The target was a bacterial hydrogenase maturation protease.

Target sequence: MIFEEQLRGGVSAPPRKILILGVGNLLLKDDGFGVHLINSLKDTAFPPNITLLEAGTVSHQLIPLLRETDHLIVVDVVEAGDMPGSLFRFSPDDMNFPSEQKASLHQISLIDVLRMAELTGSRPKTVIIGVQPKDVSSWSLEMSEELKAVLPRVRELIFEELKKLGASS

Starting nanobody, numbered sequentially along the chain: QVQLVESGGGLVQPGGSLRLSCVASGFTVRDYQMNWFRQAPGKEREFVAGVYWSGGSTYYADSVKGRFTVSRDDAKNTVYLQMNSLKPEDTGVYYCKRVSEDIRGNLWGQGTQVTVSS

Predicted structure:
Amino acid sequence: MIFEEQLRGGVSAPPRKILILGVGNLLLKDDGFGVHLINSLKDTAFPPNITLLEAGTVSHQLIPLLRETDHLIVVDVVEAGDMPGSLFRFSPDDMNFPSEQKASLHQISLIDVLRMAELTGSRPKTVIIGVQPKDVSSWSLEMSEELKAVLPRVRELIFEELKKLGASS
Amino acid sequence: QVQLVESGGGLVQPGGSLRLSCVASGFTVRDYQMNWFRQAPGKEREFVAGVYWSGGSTYYADSVKGRFTVSRDDAKNTVYLQMNSLKPEDTGVYYCKRVSEDIRGNLWGQGTQVTVSS
């Protein structure tokens, strides 16, 4: 719900801009999880302040968009040494959590790009929904059974995040 | 108070068996993914076996497939690791982990020592 009625007689704040970003290579089995998630949301009618985007990696070309974004939700696979389909909700500031054995190239790029956005203006408040993959190297558009099974839960987590952001706006 | 307590470790000869228990307090194990990890001296902690949320589906590291079985007893709020055909390479401290969808909700037990030696 948008408070457009108040613009005639007063001041209202625009709704917060939210970017939902799915990261990965669709052609490399589980590495495409973020892209599959974005594709699964394309039939949902989101308000105009919510943008869906997919990308192979997070690059400096996203910095202008990130600087104008208030909240970023990133969906990506995360190698955490857990069993396939394990879900991890965290922020970039939590990157030192004990179960993280190695940062992926996706995560390193995300941290660098967010830092550059902040240094050159501002950066969004960011949450990462990570999924432990099974196979990120085989050529396939089809994910492992474990990752297909968790996709609906990740959709639910995104809607939970959106509710939190709507309650605070 | 939320905690996990592992037990059942010990000294065993190669080829022997042990059953580890992980008793949970303050939460219901059925509601969470529950994993076993192990850590040998001087090595990083590694995944061993896990049980998904409901339905009881299980997953094993390649190094333990066919020898180890993870199970869950919801009535006792306990996760078990049955270890058969033990090898010296299985030596280490075994930890139970509650996996939370929010990283801040992850919970580790204190661990139980397993030593496989002649």

All structures and binding effects here were predicted by computation, and none is an experimental finding.

The first mutant combined Q33N in CDR1 with I103G in CDR3, and it was predicted to be very harmful. In the starting design, our baseline, Q33 lay against target M83 and hydrogen-bonded to S86. I103 touched target F90 and F97 and made a backbone hydrogen bond with R89. Asparagine shortens the reach of the first position, while glycine removes a hydrophobic side chain and loosens the backbone. The mutant could not be placed reliably on the target, and neither substitution could be blamed individually.

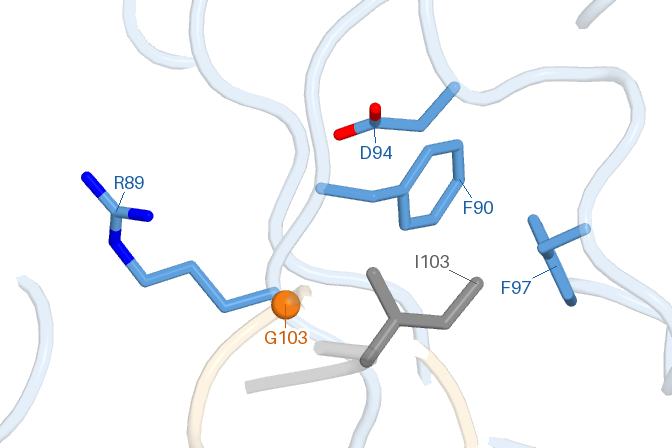
I103G, laid onto the earlier design's pose near target R89, F90 and F97, with the old side chain gray, the new one orange and target residues blue. Only one of the repeated predictions is pictured each time, with dashes for its possible hydrogen bonds; a bond that most other predictions lack is treated as absent in the text.

D102Y, in CDR3, was expected to reduce affinity. The baseline aspartate formed a salt bridge with R89 on a target strand, which a neutral tyrosine cannot do. Losing that charge pair was a plausible cause, although the mutant's position was too uncertain to show what the ring did instead.

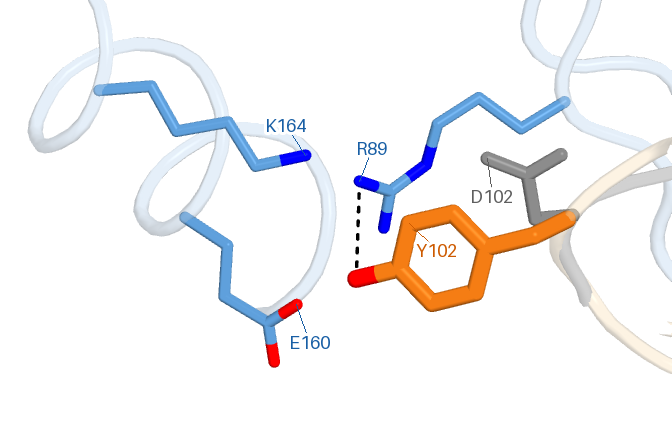
D102Y with target R89, E160 and K164.

Next came N35P in CDR1 with Y59W in CDR2, a pair predicted to be severely harmful. N35 had hydrogen-bonded to target D82, and Y59 had rested against M83 and P84 in the same target loop. Proline lacks the side-chain amide and can distort a strand, while tryptophan needs more room than tyrosine. Either might have contributed, but no dependable complex emerged.

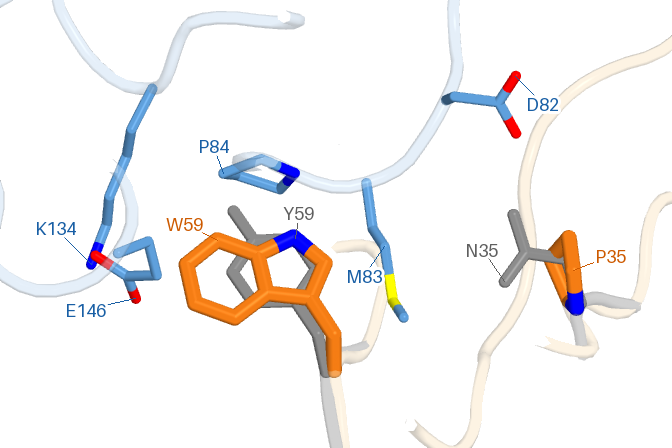
Y59W and N35P, laid onto the earlier design's pose near target D82, M83 and P84.

The CDR3 substitution V99T was predicted to be helpful. Valine had only grazed target D82, whereas threonine sat against it and formed a hydrogen bond. The two side chains have nearly the same shape, so the likely benefit was a hydroxyl facing the carboxylate with no extra bulk. Binder Q33 also gained a hydrogen bond to D82, and binder R104 no longer sat near the like charge of target R89. This mutant became the baseline.

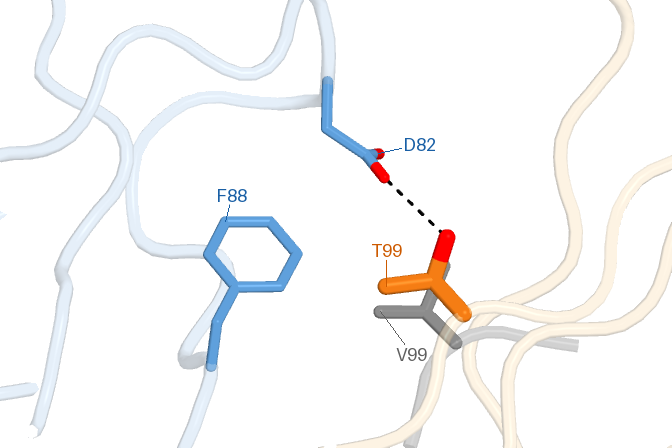
V99T with target D82 and F88.

On that background, Y59F was expected to reduce affinity sharply. The substitution removed only a hydroxyl from the ring lying against target M83 and P84, yet the mutant had no trustworthy pose. The tyrosine's contacts did not explain such a large effect.

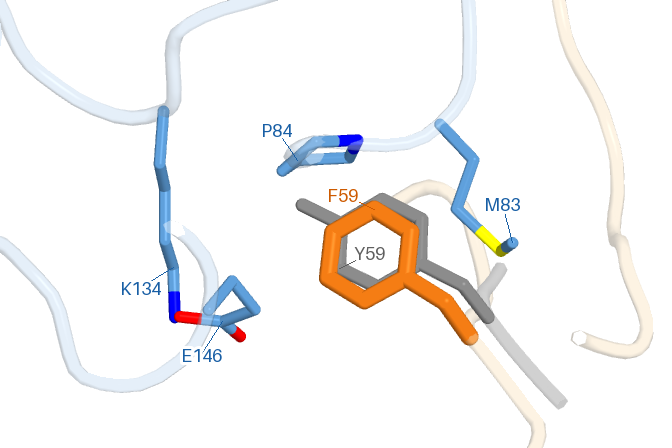
Y59F with target M83, P84, K134 and E146.

Q33N together with Y59F was expected to enhance affinity greatly. F59 lay against target M83 and P84, as tyrosine had. N33 still touched M83 but gave up the glutamine's hydrogen bonds to D82 and S86. Elsewhere, binder N35 gained contact with M83, and binder I103 lost contact with target F97.

Since Y59F alone had fared badly, Q33N made the difference in the presence of F59, though that did not show it would help alone. Perhaps the shorter amide let the binder settle more closely around M83, but the contacts offered no full explanation. Both substitutions joined V99T in the baseline.

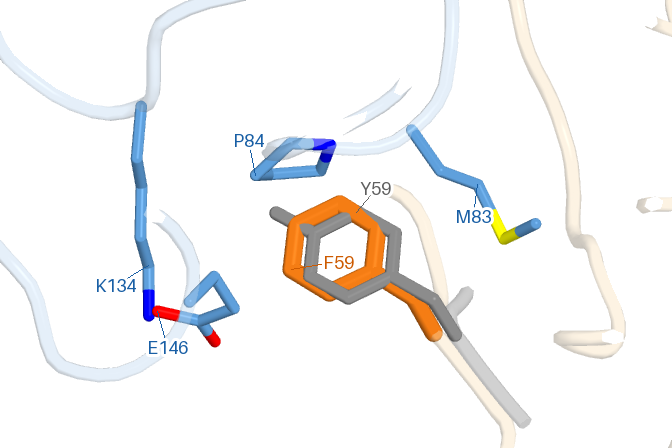
Y59F in the double mutant, with target M83, P84, K134 and E146.

Two CDR2 substitutions, V51L and F59I, were together predicted to be highly harmful. V51 had been at the very edge of target M83, while F59 covered both M83 and P84. Isoleucine is hydrophobic too, but it replaces a flat face with a shorter, branched shape. The binding arrangement was unresolved, and the pair could not reveal each substitution's share.

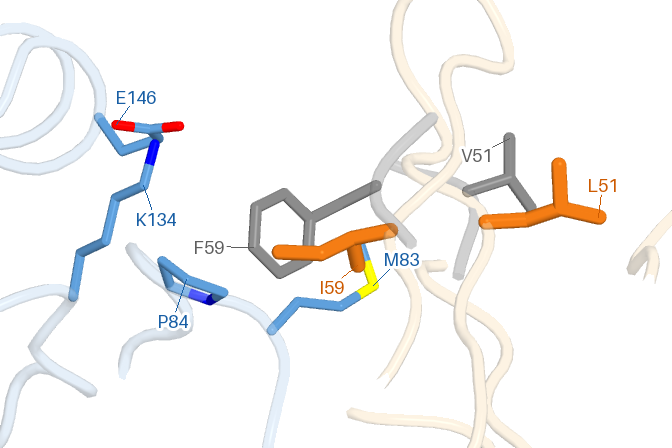
F59I and V51L with target M83 and P84.

For F59L with the CDR3 substitution E101D, the prediction was a steep reduction in affinity. Besides removing the ring over target M83 and P84, this mutant shortened a well-connected residue. E101 had touched target L87, made a backbone hydrogen bond with R89, and formed a salt bridge with R153 on a helix. Aspartate keeps the charge but may not reach as far. Without a credible pose, that remained conjecture.

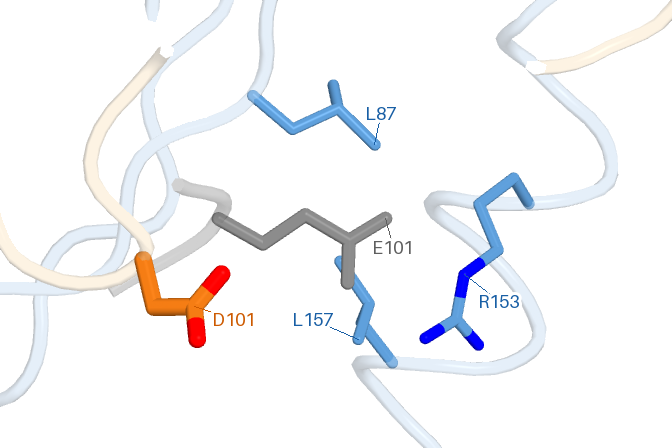
E101D with target L87, R153 and L157.

R104I, in CDR3, was predicted to do considerable harm. The arginine had no persistent contact with the target, and isoleucine merely brushed target D94, so the contacts did not account for the result. A branched hydrophobic residue may have suited this part of the loop less well than a flexible, charged one.

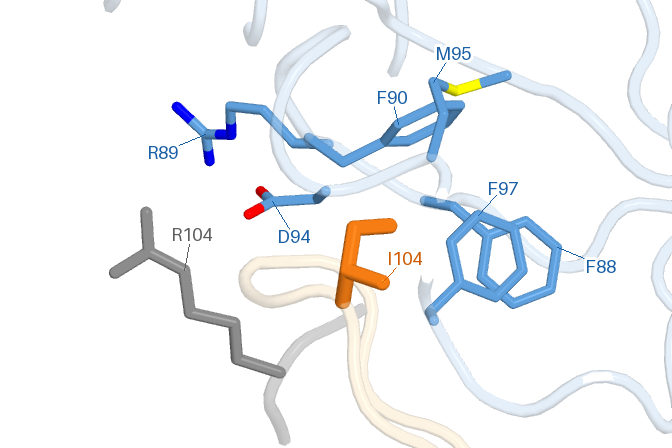
R104I with target F88, R89, F90 and D94.

With F59M, affinity was expected to fall a long way. Methionine touched target M83 and P84, just as phenylalanine had. Keeping the same neighbors was therefore not enough. A rigid aromatic face probably fitted against the target's methionine and proline better than a flexible chain did.

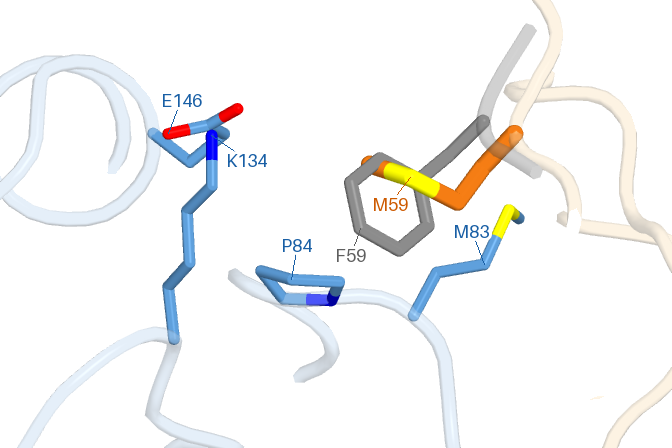
F59M with target M83 and P84.

The CDR2 pair G50M and Y52I was predicted to be strongly harmful. G50 had only skimmed target M83, while Y52 lay against it and hydrogen-bonded to the backbone of P84. Methionine added bulk where there had been no side chain, and isoleucine removed both ring and hydroxyl. Crowding and lost contact were both possible, but the model found no convincing placement.

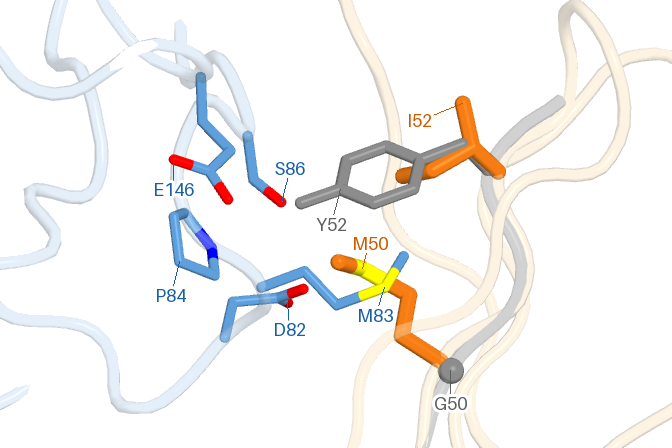
Y52I and G50M, laid onto the earlier design's pose near target D82, M83 and P84.

Y52M, on its own, was expected to reduce affinity substantially. Methionine could supply neither the tyrosine's flat surface against target M83 nor its hydrogen bond to the P84 backbone. This complex was also too uncertain to inspect, so either loss could have mattered.

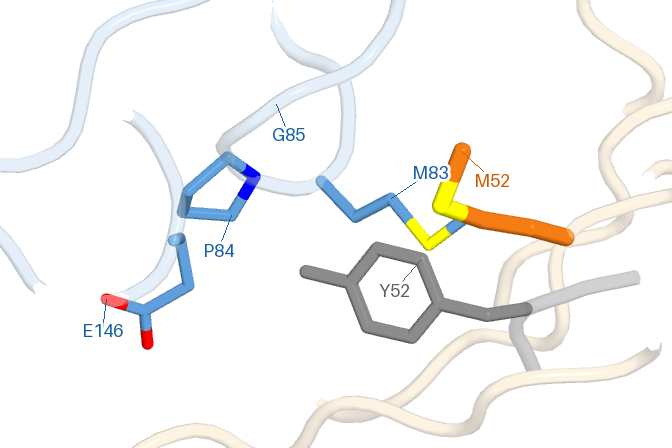
Y52M with target M83, P84 and G85.

Arginine at the same position, Y52R, was predicted to be very harmful. It preserved both the contact with target M83 and the hydrogen bond to the P84 backbone, although binder N35 lost touch with M83. Taken with the other replacements, this suggested that the hydrogen bond was insufficient, and that the neutral aromatic ring helped shape the pocket around M83.

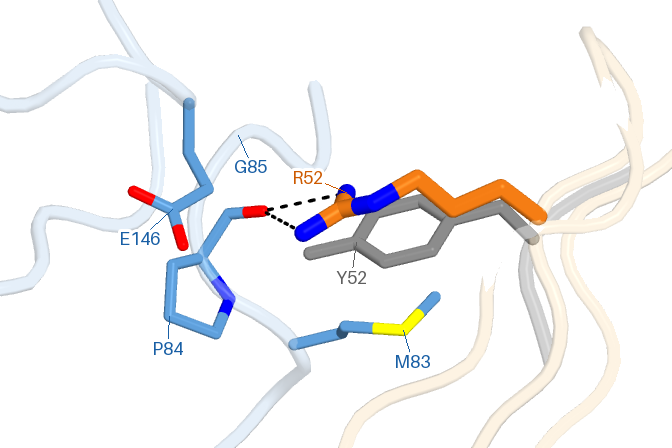
Y52R with target M83, P84 and G85.

In CDR3, S100L with E101Y was expected to reduce affinity markedly. Leucine, like serine, made only glancing contact with target L87 and F88. Y101 kept the backbone hydrogen bond with R89 and spread across target L87, F88, R89 and L157, but the salt bridge to R153 was gone. Binder R104 also moved close to the positive R89 again. The broader contact may not have repaid those electrostatic costs, though the two substitutions were not separated.

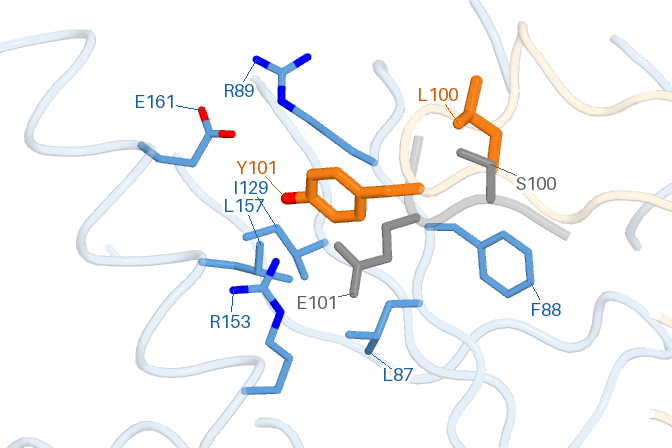
E101Y and S100L with target L87, F88, R89, R153 and L157.

Considerable harm was predicted for N106R, also in CDR3. The asparagine had been only marginally in touch with target F88 and E100. Arginine lay against F88 and formed salt bridges with target D82 and E100, while binder T99 lost its own contact with F88. The new charge pairs looked attractive and did not explain the outcome. Possibly the long side chain intruded where binder K97 and T99 already engaged D82.

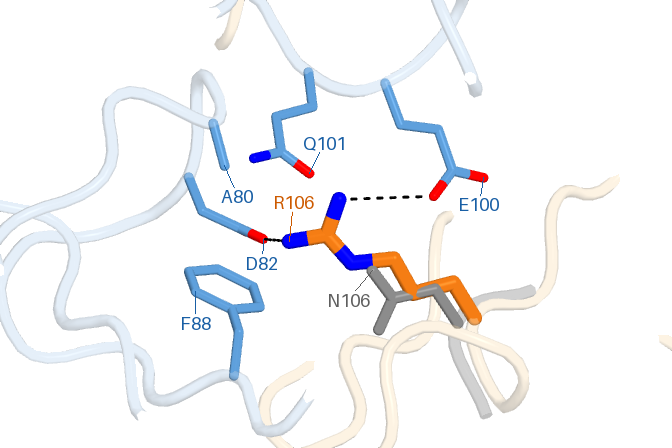
N106R with target D82, F88 and E100.

F59Q was expected to reduce affinity heavily. Glutamine stayed against target M83 and P84 and added a hydrogen bond to E146 on a helix. As with methionine, the likely problem was the missing ring, for which a new polar contact apparently did not compensate.

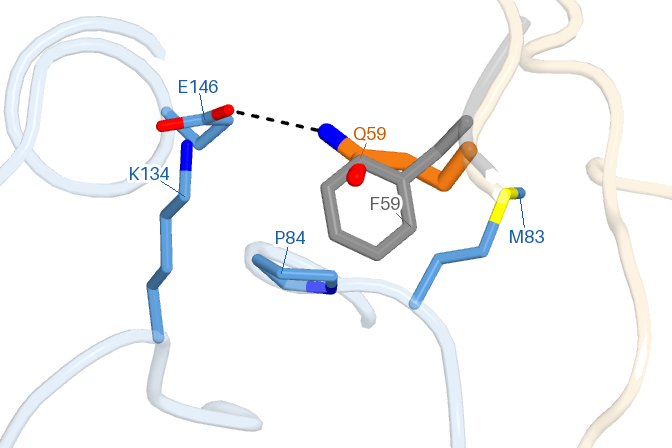
F59Q with target M83, P84 and E146.

The CDR3 combination of S100T and R104L was predicted to be highly harmful. Threonine remained on the fringe of target L87 and F88, and leucine, like the arginine before it, had no lasting target contact. Binder E101 even gained contact with target L157, and binder I103 with F88. These changes did not explain the decline, although it echoed the earlier hydrophobic replacement of R104.

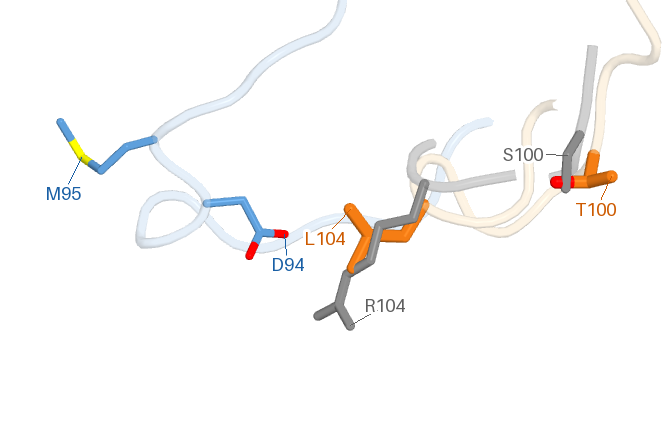
S100T and R104L with target D94 and M95.

F59I, tested by itself, was expected to reduce affinity drastically. The ring over target M83 and P84 was removed, and no reliable pose remained. This substitution could thus have sunk the earlier pairing without V51L, and it supported the inference that position 59 needed an aromatic shape as well as hydrophobicity.

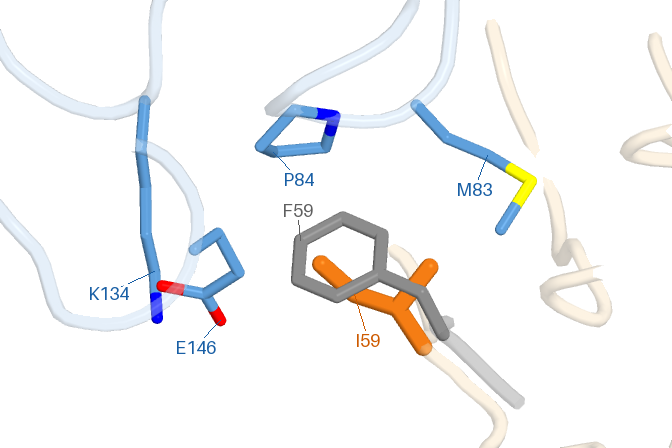
F59I with target M83, P84, K134 and E146.

The best design overall carried Q33N, Y59F and V99T. It was predicted to bind far better than the starting nanobody, with moderate confidence in the modelled interface.

Final sequence: QVQLVESGGGLVQPGGSLRLSCVASGFTVRDYNMNWFRQAPGKEREFVAGVYWSGGSTFYADSVKGRFTVSRDDAKNTVYLQMNSLKPEDTGVYYCKRTSEDIRGNLWGQGTQVTVSS

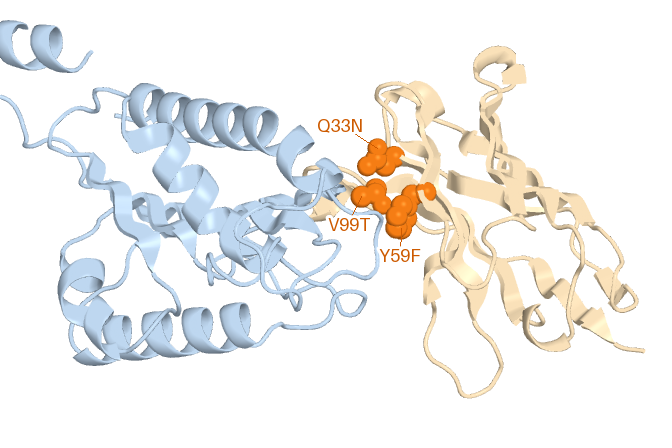
The whole final complex, with the target pale blue, the binder pale orange and the side chains that differ from the start as orange spheres.

So what did this target want from a binder? The predictions favored a close fit around its G81 to P84 loop. Binder N33, N35, F47, Y52 and F59 surrounded M83, and F37 touched G81. Aromatic rings were preferred at 52 and 59, with the Y52 hydroxyl available to the P84 backbone, and phenylalanine at 59 was favored only alongside the short amide of N33. Target D82 was best served by the positive K97 and the small hydrogen-bond donors N35 and T99.

Along the target's L87 to F90 strand, the predictions favored keeping CDR3's backbone hydrogen bonds to R89 and the hydrophobic I103 against F90. They also supported acidic side chains at 101, reaching target R153, and at 102, although the D102 salt bridge to R89 was not a steady feature of the final model. Framework W108 added a hydrogen bond to target E100.

The changes to avoid, on these predictions, were nonaromatic residues at binder positions 52 and 59, hydrophobic replacements for R104, and arginine at 106. Extra contacts often accompanied weaker predicted binding, and a substitution that fared badly alone could still belong in the best combination.